The target was the chemotaxis protein CheW from Chloroflexales, or possibly one domain of it.

Target sequence: MSNTEATTSDIIVTFRIGRQYYALPLDAVSQVVRLPDLTDIAGATATLAGMLNLRGTFLPVIDGHALMGVTSGYALDSSILVIALDGAPALGLLADEVDAVEQIPATGISELINSAPFVSGIMRDSERSVILLDPRILHMSIADSR

Starting minibinder sequence: SRRERERELRMFKKVRDITKKYAKKGYDVDGIYDAAKRELGEDAVEDFAEDLMNDPEFDINEEIGAEDDLSDKDKALLKQLLILMQAKKRRRR

Binding was never measured; all structures and outcomes described here are computed predictions.

## Trial 1: position 84

The binder was changed by Leu84→Met, and a large enhancement of predicted binding followed. In binder helix 5, the leucine had only grazed target Val101, whereas methionine rested against it, plausibly because its longer, flexible chain could reach this nonpolar surface. The pose also shifted: binder Met53 reached target Val32 and binder Asn61 formed hydrogen bonds with target Ser30, while binder Lys79 left target Leu26. This variant became the incumbent, the design on which further mutations were made.

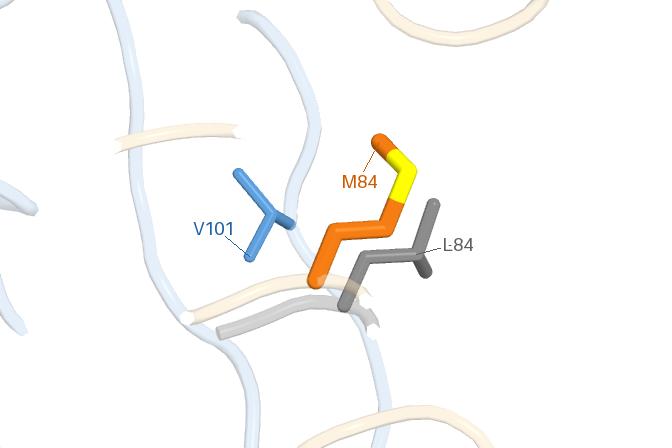
Leu84→Met beside target Val101, with the old side chain in gray, the new one in orange and the target in blue. Here and below, any dashes link polar atoms that lie close in one sampled model; some don't hold up in repeat predictions, and the text doesn't count them.

## Trial 2: positions 24, 30 and 83

Predicted affinity after Lys24→Glu, Asp30→Glu and Ile83→Val was greatly reduced. Binder positions 24 and 30, in helices 1 and 2, had no consistent contact with the target before or after. In helix 5, the smaller valine still met target Val13, Leu26 and Val101. The contacts did not explain the loss, and the incumbent was retained.

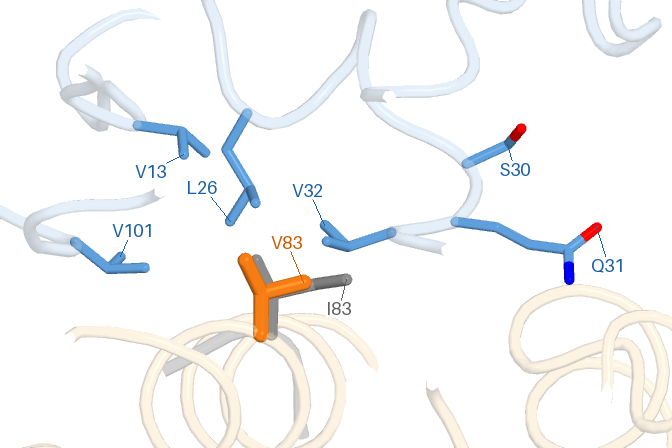
Ile83→Val among target Val13, Leu26 and Val101.

## Trial 3: positions 50, 58 and 87

With Glu50→Lys, Phe58→Tyr and Ala87→Val introduced, modelled affinity fell far below the incumbent's. The charge reversal in helix 3 removed a salt bridge to target Arg34, which lysine would be expected to repel, and binder Met53 lost its backbone hydrogen bond to that arginine. The loop tyrosine only brushed target Arg55, while the valine kept alanine's contact with target Val98 but lost Ala100. No mutation was isolated as the cause.

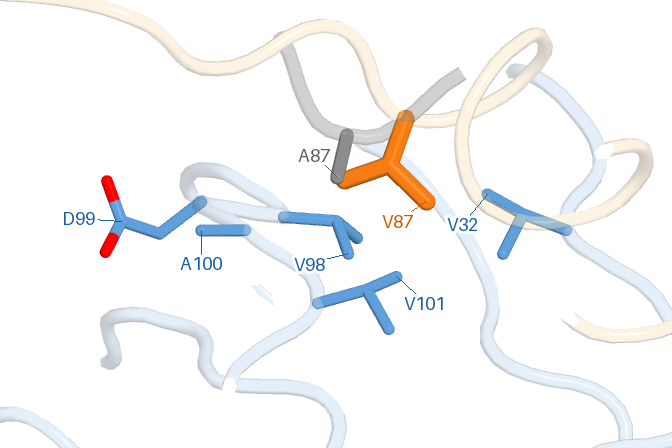
Ala87→Val near target Val98, Asp99 and Ala100.

## Trial 4: positions 50, 79 and 84

Glu50→Asp, Lys79→Gln and Met84→Glu, when placed in the incumbent, shifted predicted binding unfavorably. The new residues kept their respective target partners: Arg34, the Val29 backbone and Val101. However, binder position 84 now held a charge against a nonpolar side chain, a possible cost. Binder Met53 also left target Val32 and Val33, and new hydrogen bonds to target Arg34 and Asp99 apparently did not compensate.

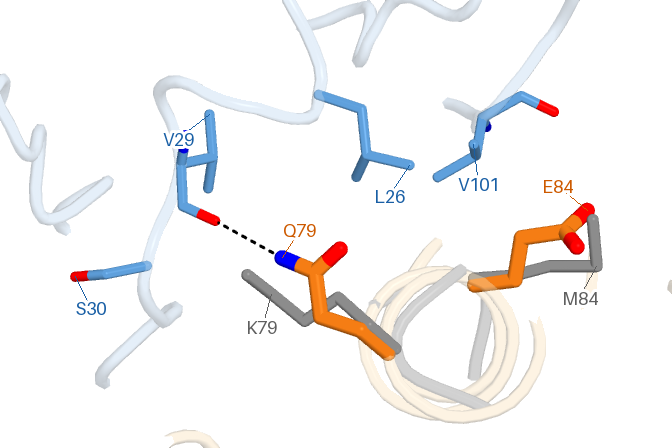
Lys79→Gln and Met84→Glu with target Leu26, Val29 and Val101.

## Trial 5: positions 53, 73 and 76

The variant carrying Met53→Lys, Lys73→Ile and Ala76→Gln was predicted to perform far worse than the incumbent. In helix 3, lysine preserved the backbone hydrogen bond to target Arg34 but lost methionine's packing against target Val32, Val33 and Arg34. A positive charge may be poorly suited beside that arginine. In helix 5, position 73 stayed out of contact and Gln76 only skimmed target Ile11 and Leu26.

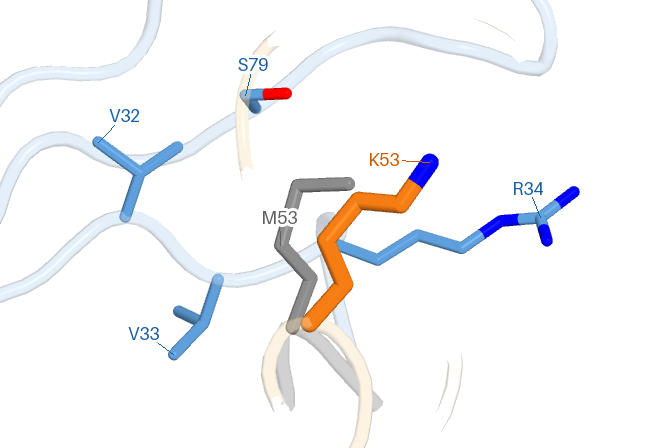
Met53→Lys beside target Val32, Val33 and Arg34.

## Trial 6: positions 50 and 61

The binder was changed by Glu50→Gln and Asn61→Leu, with no net effect on predicted binding. Glutamine replaced the salt bridge to target Arg34 with a hydrogen bond, suggesting that a neutral polar partner could serve there. In helix 4, leucine exchanged asparagine's hydrogen bonds to target Ser30 for nonpolar contact. Neither mutation was carried forward.

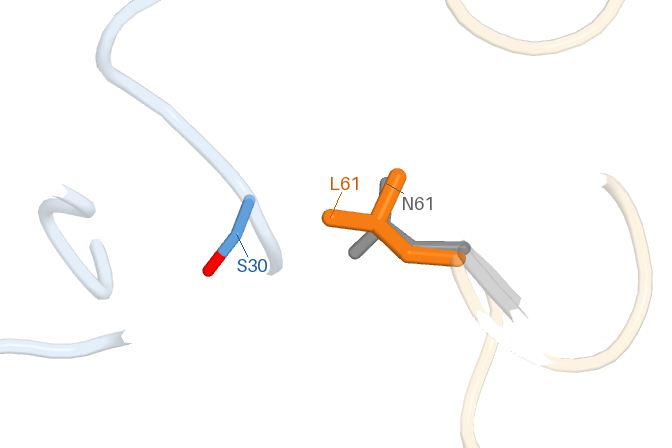
Asn61→Leu beside target Ser30.

## Trial 7: position 80

Computed affinity after Gln80→Met was sharply reduced. Both side chains, projecting from helix 5, lay against target Ile11 and Leu26, so local contacts offered no explanation. The binder did move, gaining a salt bridge from its Glu57 to target Arg55 while its Met53 separated from target Val32 and Val33. The loss may reflect this rearrangement more than any mismatch of methionine to the site.

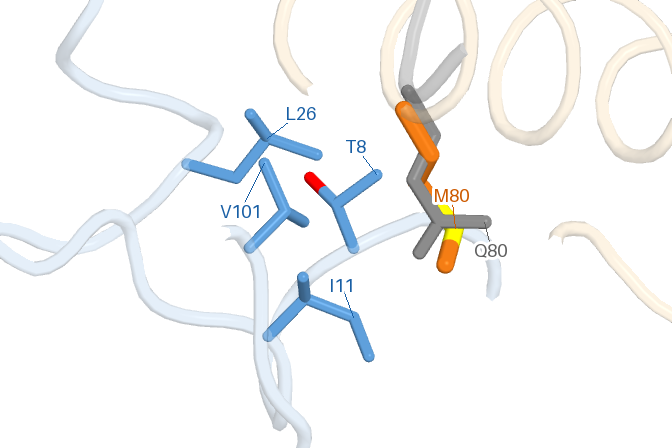
Gln80→Met near target Ile11, Leu26 and Val101.

## Trial 8: positions 79, 83 and 87

With Lys79→Arg, Ile83→Met and Ala87→Gln introduced in helix 5, predicted affinity held about steady. Arginine added a hydrogen bond to the target Leu26 backbone. Methionine kept target Leu26 but traded Val13 and Val101 for Val29, and glutamine gave up target Val98 while bonding to the Val101 backbone. Gains and losses may have cancelled, and the incumbent stood.

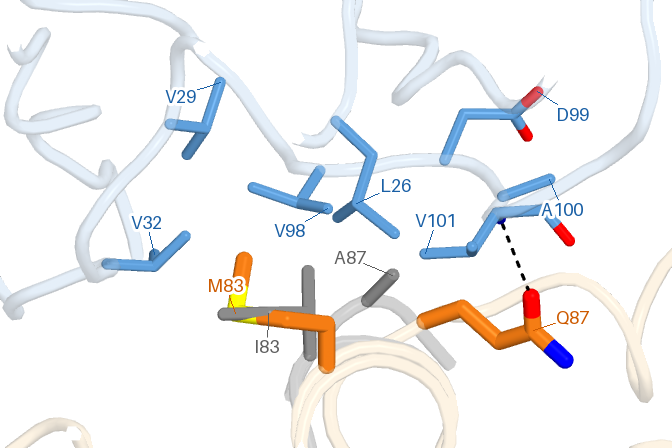
Ile83→Met and Ala87→Gln with target Leu26, Val29, Ala100 and Val101.

## Trial 9: positions 57 and 88

Glu57→Arg and Lys88→Gln, when placed in the incumbent, shifted modelled binding very unfavorably. The loop arginine remained against target Arg55 and gained a backbone hydrogen bond, but brought two positive charges together, a plausible penalty. Binder Pro56 and Asn61 lost hydrogen bonds to target Arg55 and Ser30, respectively. Binder position 88 remained in marginal contact with target Asp99.

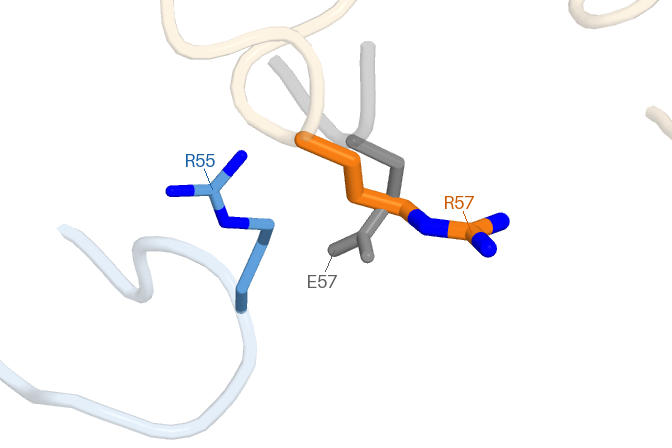
Glu57→Arg beside target Arg55.

## Trial 10: positions 56 and 60

The variant carrying Pro56→Leu and Ile60→Phe was predicted to perform better than the incumbent, and replaced it. The loop proline had made a backbone hydrogen bond to target Arg55; leucine instead made one to target Gln31 and settled against the hydrophobic Val33, Leu52 and Leu54. In helix 4, where isoleucine had scarcely reached target Ser30, phenylalanine lay against Ser30 and Gln31 and paired its backbone with Ser30.

Binder Asp55 and Phe58 also gained backbone hydrogen bonds to target Gln31. Added nonpolar burial and backbone pairing probably both helped, although the mutations were not tested separately.

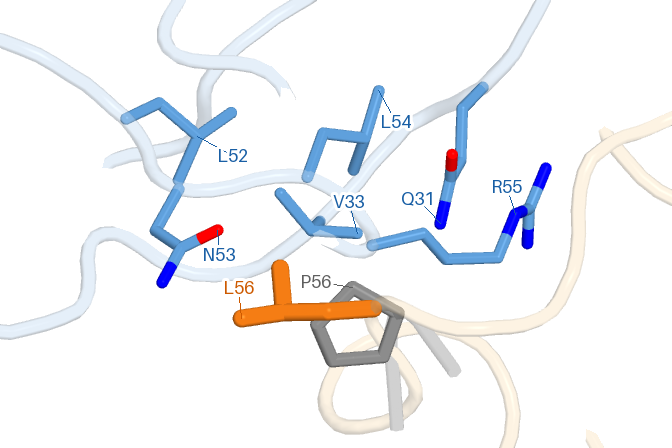
Pro56→Leu among target Gln31, Val33, Leu52 and Leu54.

## Trial 11: positions 57 and 60

The binder was changed by Glu57→Asp and Phe60→Leu, and essentially no change in predicted binding followed. Aspartate stayed against target Arg55 without the backbone hydrogen bond. Leucine lost target Gln31 but preserved both packing and backbone pairing with Ser30, suggesting that an aromatic ring was dispensable. The incumbent was kept.

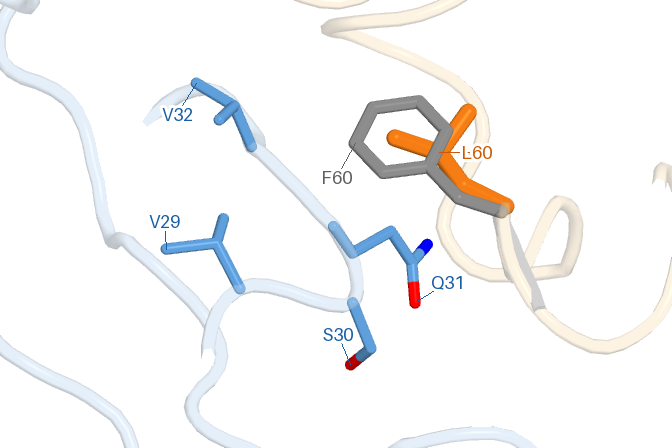
Phe60→Leu beside target Ser30 and Gln31.

## Trial 12: positions 56 and 80

Expected affinity after Leu56→Lys and Gln80→Ser was reduced. Lysine retained the backbone bond to target Gln31 and contact with Leu54, but lost Val33 and Leu52. The short serine reached target Val101 but no longer Ile11 or Leu26. Each mutation gave up hydrophobic target surface, so either could have contributed.

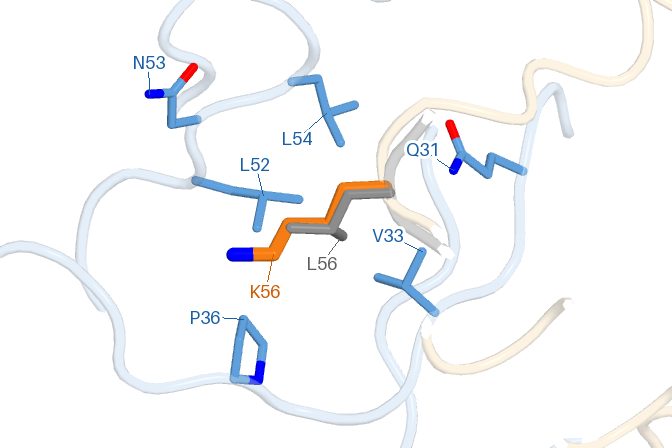
Leu56→Lys near target Val33, Leu52 and Leu54.

## Trial 13: positions 53 and 60

With Met53→Glu and Phe60→Ser introduced, computed affinity fell. Glutamate gained a salt bridge to target Arg34 and a hydrogen bond to target Ser79, but binder Glu50 lost its own salt bridge, perhaps through competition for the arginine. Serine kept none of phenylalanine's contacts with target Ser30 and Gln31, suggesting that backbone pairing there benefited from a supporting side chain.

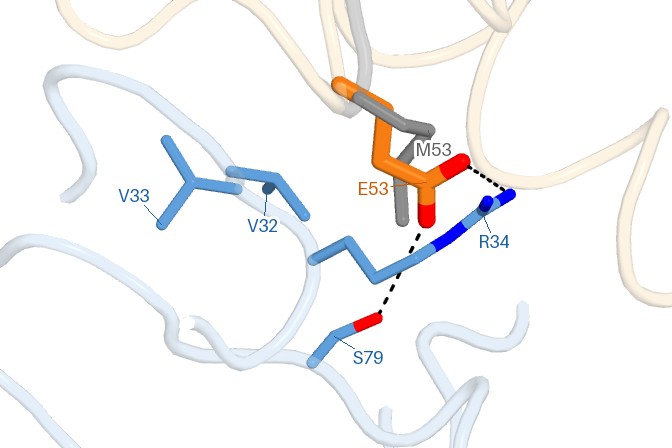
Met53→Glu with target Val33, Arg34 and Ser79.

## Trial 14: position 57

Glu57→Asp, when placed alone in the incumbent, left predicted binding about where it was. The shorter acid remained against target Arg55 but lost the backbone hydrogen bond, as in trial 11. That bond therefore appeared to contribute little. The mutation was not adopted.

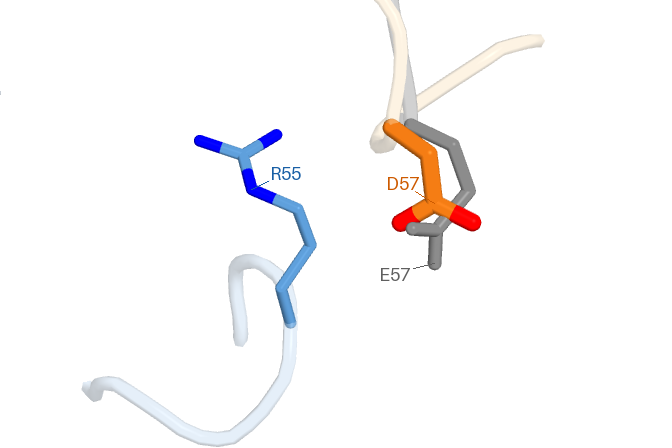
Glu57→Asp beside target Arg55.

## Trial 15: positions 55 and 79

The variant carrying Asp55→Arg and Lys79→Phe was predicted to perform far worse than the incumbent. The loop aspartate had made a backbone hydrogen bond to target Gln31, and the lysine had bonded to the backbone of target Leu26 and Val29, which a phenyl ring cannot do. The variant could not be reliably positioned on the target, leaving its contacts and the cause uncertain.

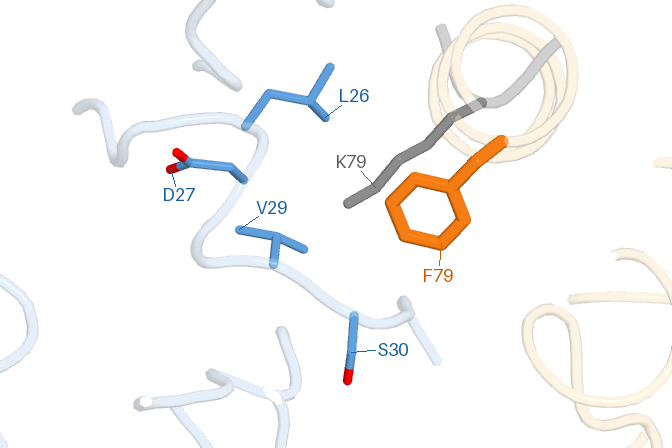
Lys79→Phe with target Leu26, Asp27 and Val29.

## Trial 16: positions 50, 57 and 79

The binder was changed by Glu50→Ile, Glu57→Thr and Lys79→Gln, and a large impairment of predicted binding followed. Threonine preserved the contacts with target Arg55, and glutamine those with target Leu26 and Val29. Isoleucine, lacking a polar group, lost target Arg34 altogether. The missing salt bridge was the likeliest explanation, although the other mutations also removed charges.

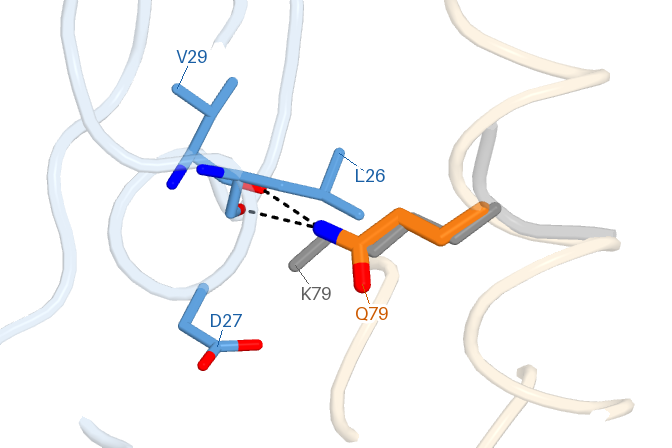
Lys79→Gln near target Leu26, Asp27 and Val29.

## Trial 17: positions 57, 58 and 80

Modelled affinity after Glu57→Pro, Phe58→Tyr and Gln80→Phe was greatly reduced. The original loop residues had made backbone hydrogen bonds to target Arg55 and Gln31, and the glutamine had rested on target Ile11, Leu26 and Val101. Proline might have distorted the loop, or phenylalanine crowded its site, but no dependable bound structure emerged to test either idea.

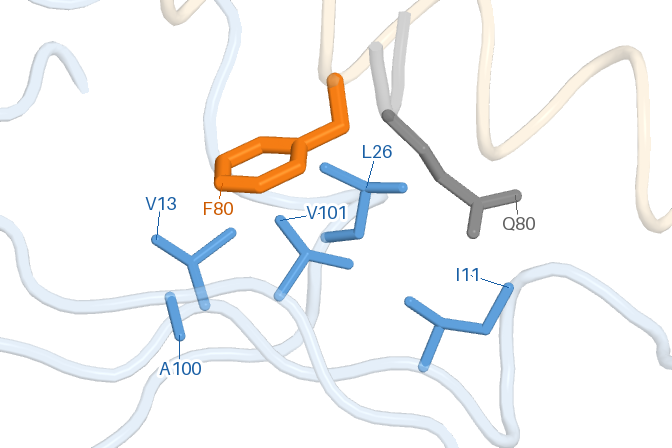
Gln80→Phe with target Ile11, Leu26 and Val101.

## Trial 18: positions 76, 80 and 86

With Ala76→Val, Gln80→Met and Gln86→Ile introduced in helix 5, predicted affinity rose, and the variant became the incumbent. Valine reached target Thr8, where alanine had made no lasting contact. Methionine kept target Ile11 and Val101 but lost Leu26, and isoleucine stayed against target Val32 while giving up a hydrogen bond to its backbone.

A more hydrophobic helix face plausibly suited this largely nonpolar surface. Because Gln80→Met alone had fared far worse in trial 7, its effect seemed to depend on the accompanying mutations or on those adopted in trial 10.

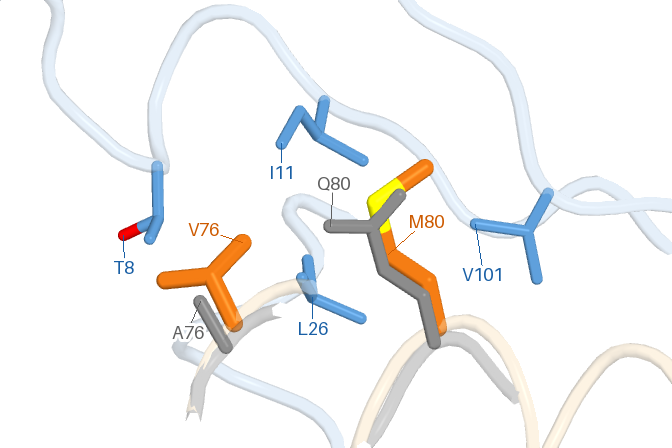
Gln80→Met and Ala76→Val with target Thr8, Ile11, Leu26 and Val101.

## Best design and target preferences

The best design combined Leu84→Met, Pro56→Leu, Ile60→Phe, Ala76→Val, Gln80→Met and Gln86→Ile. It was predicted to bind far better than the starting design, with a confidently modelled interface.

Final sequence: SRRERERELRMFKKVRDITKKYAKKGYDVDGIYDAAKRELGEDAVEDFAEDLMNDLEFDFNEEIGAEDDLSDKDKVLLKMLLIMMIAKKRRRR

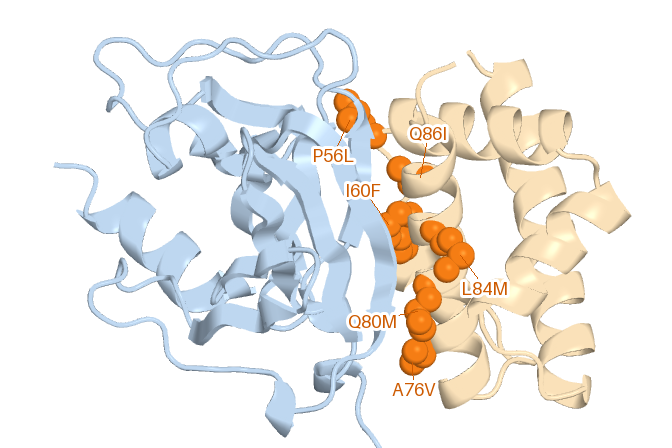
The final complex, with the target in pale blue, the binder in pale orange and side chains that differ from the start as orange spheres.

The predictions favor a largely hydrophobic face on binder helix 5, with Val76, Met80, Ile83, Ile86 and Ala87 covering target Thr8, Ile11, Val13, Val32, Val98 and Val101. Methionine at binder position 84 gave the only gain traced to a single mutation. At binder position 79, they favor a hydrogen-bond donor such as lysine or arginine for the backbone of target Leu26 and Val29.

Elsewhere on the binder, they favor leucine at 56 against target Val33 and Leu54, phenylalanine or leucine at 60 beside target Ser30, and a loop backbone bonded to target Gln31. Target Arg34 appears best served by glutamate or glutamine at binder position 50 with methionine at 53, and target Arg55 by either acid at binder position 57.

The predictions disfavor positive charges at binder positions 50, 53 and 57, a nonpolar residue at 50, charges at 56 and 84, smaller side chains such as serine at 60 or 80, and aromatic rings at 79 or 80. These cautions all come from combined mutations and remain inferences.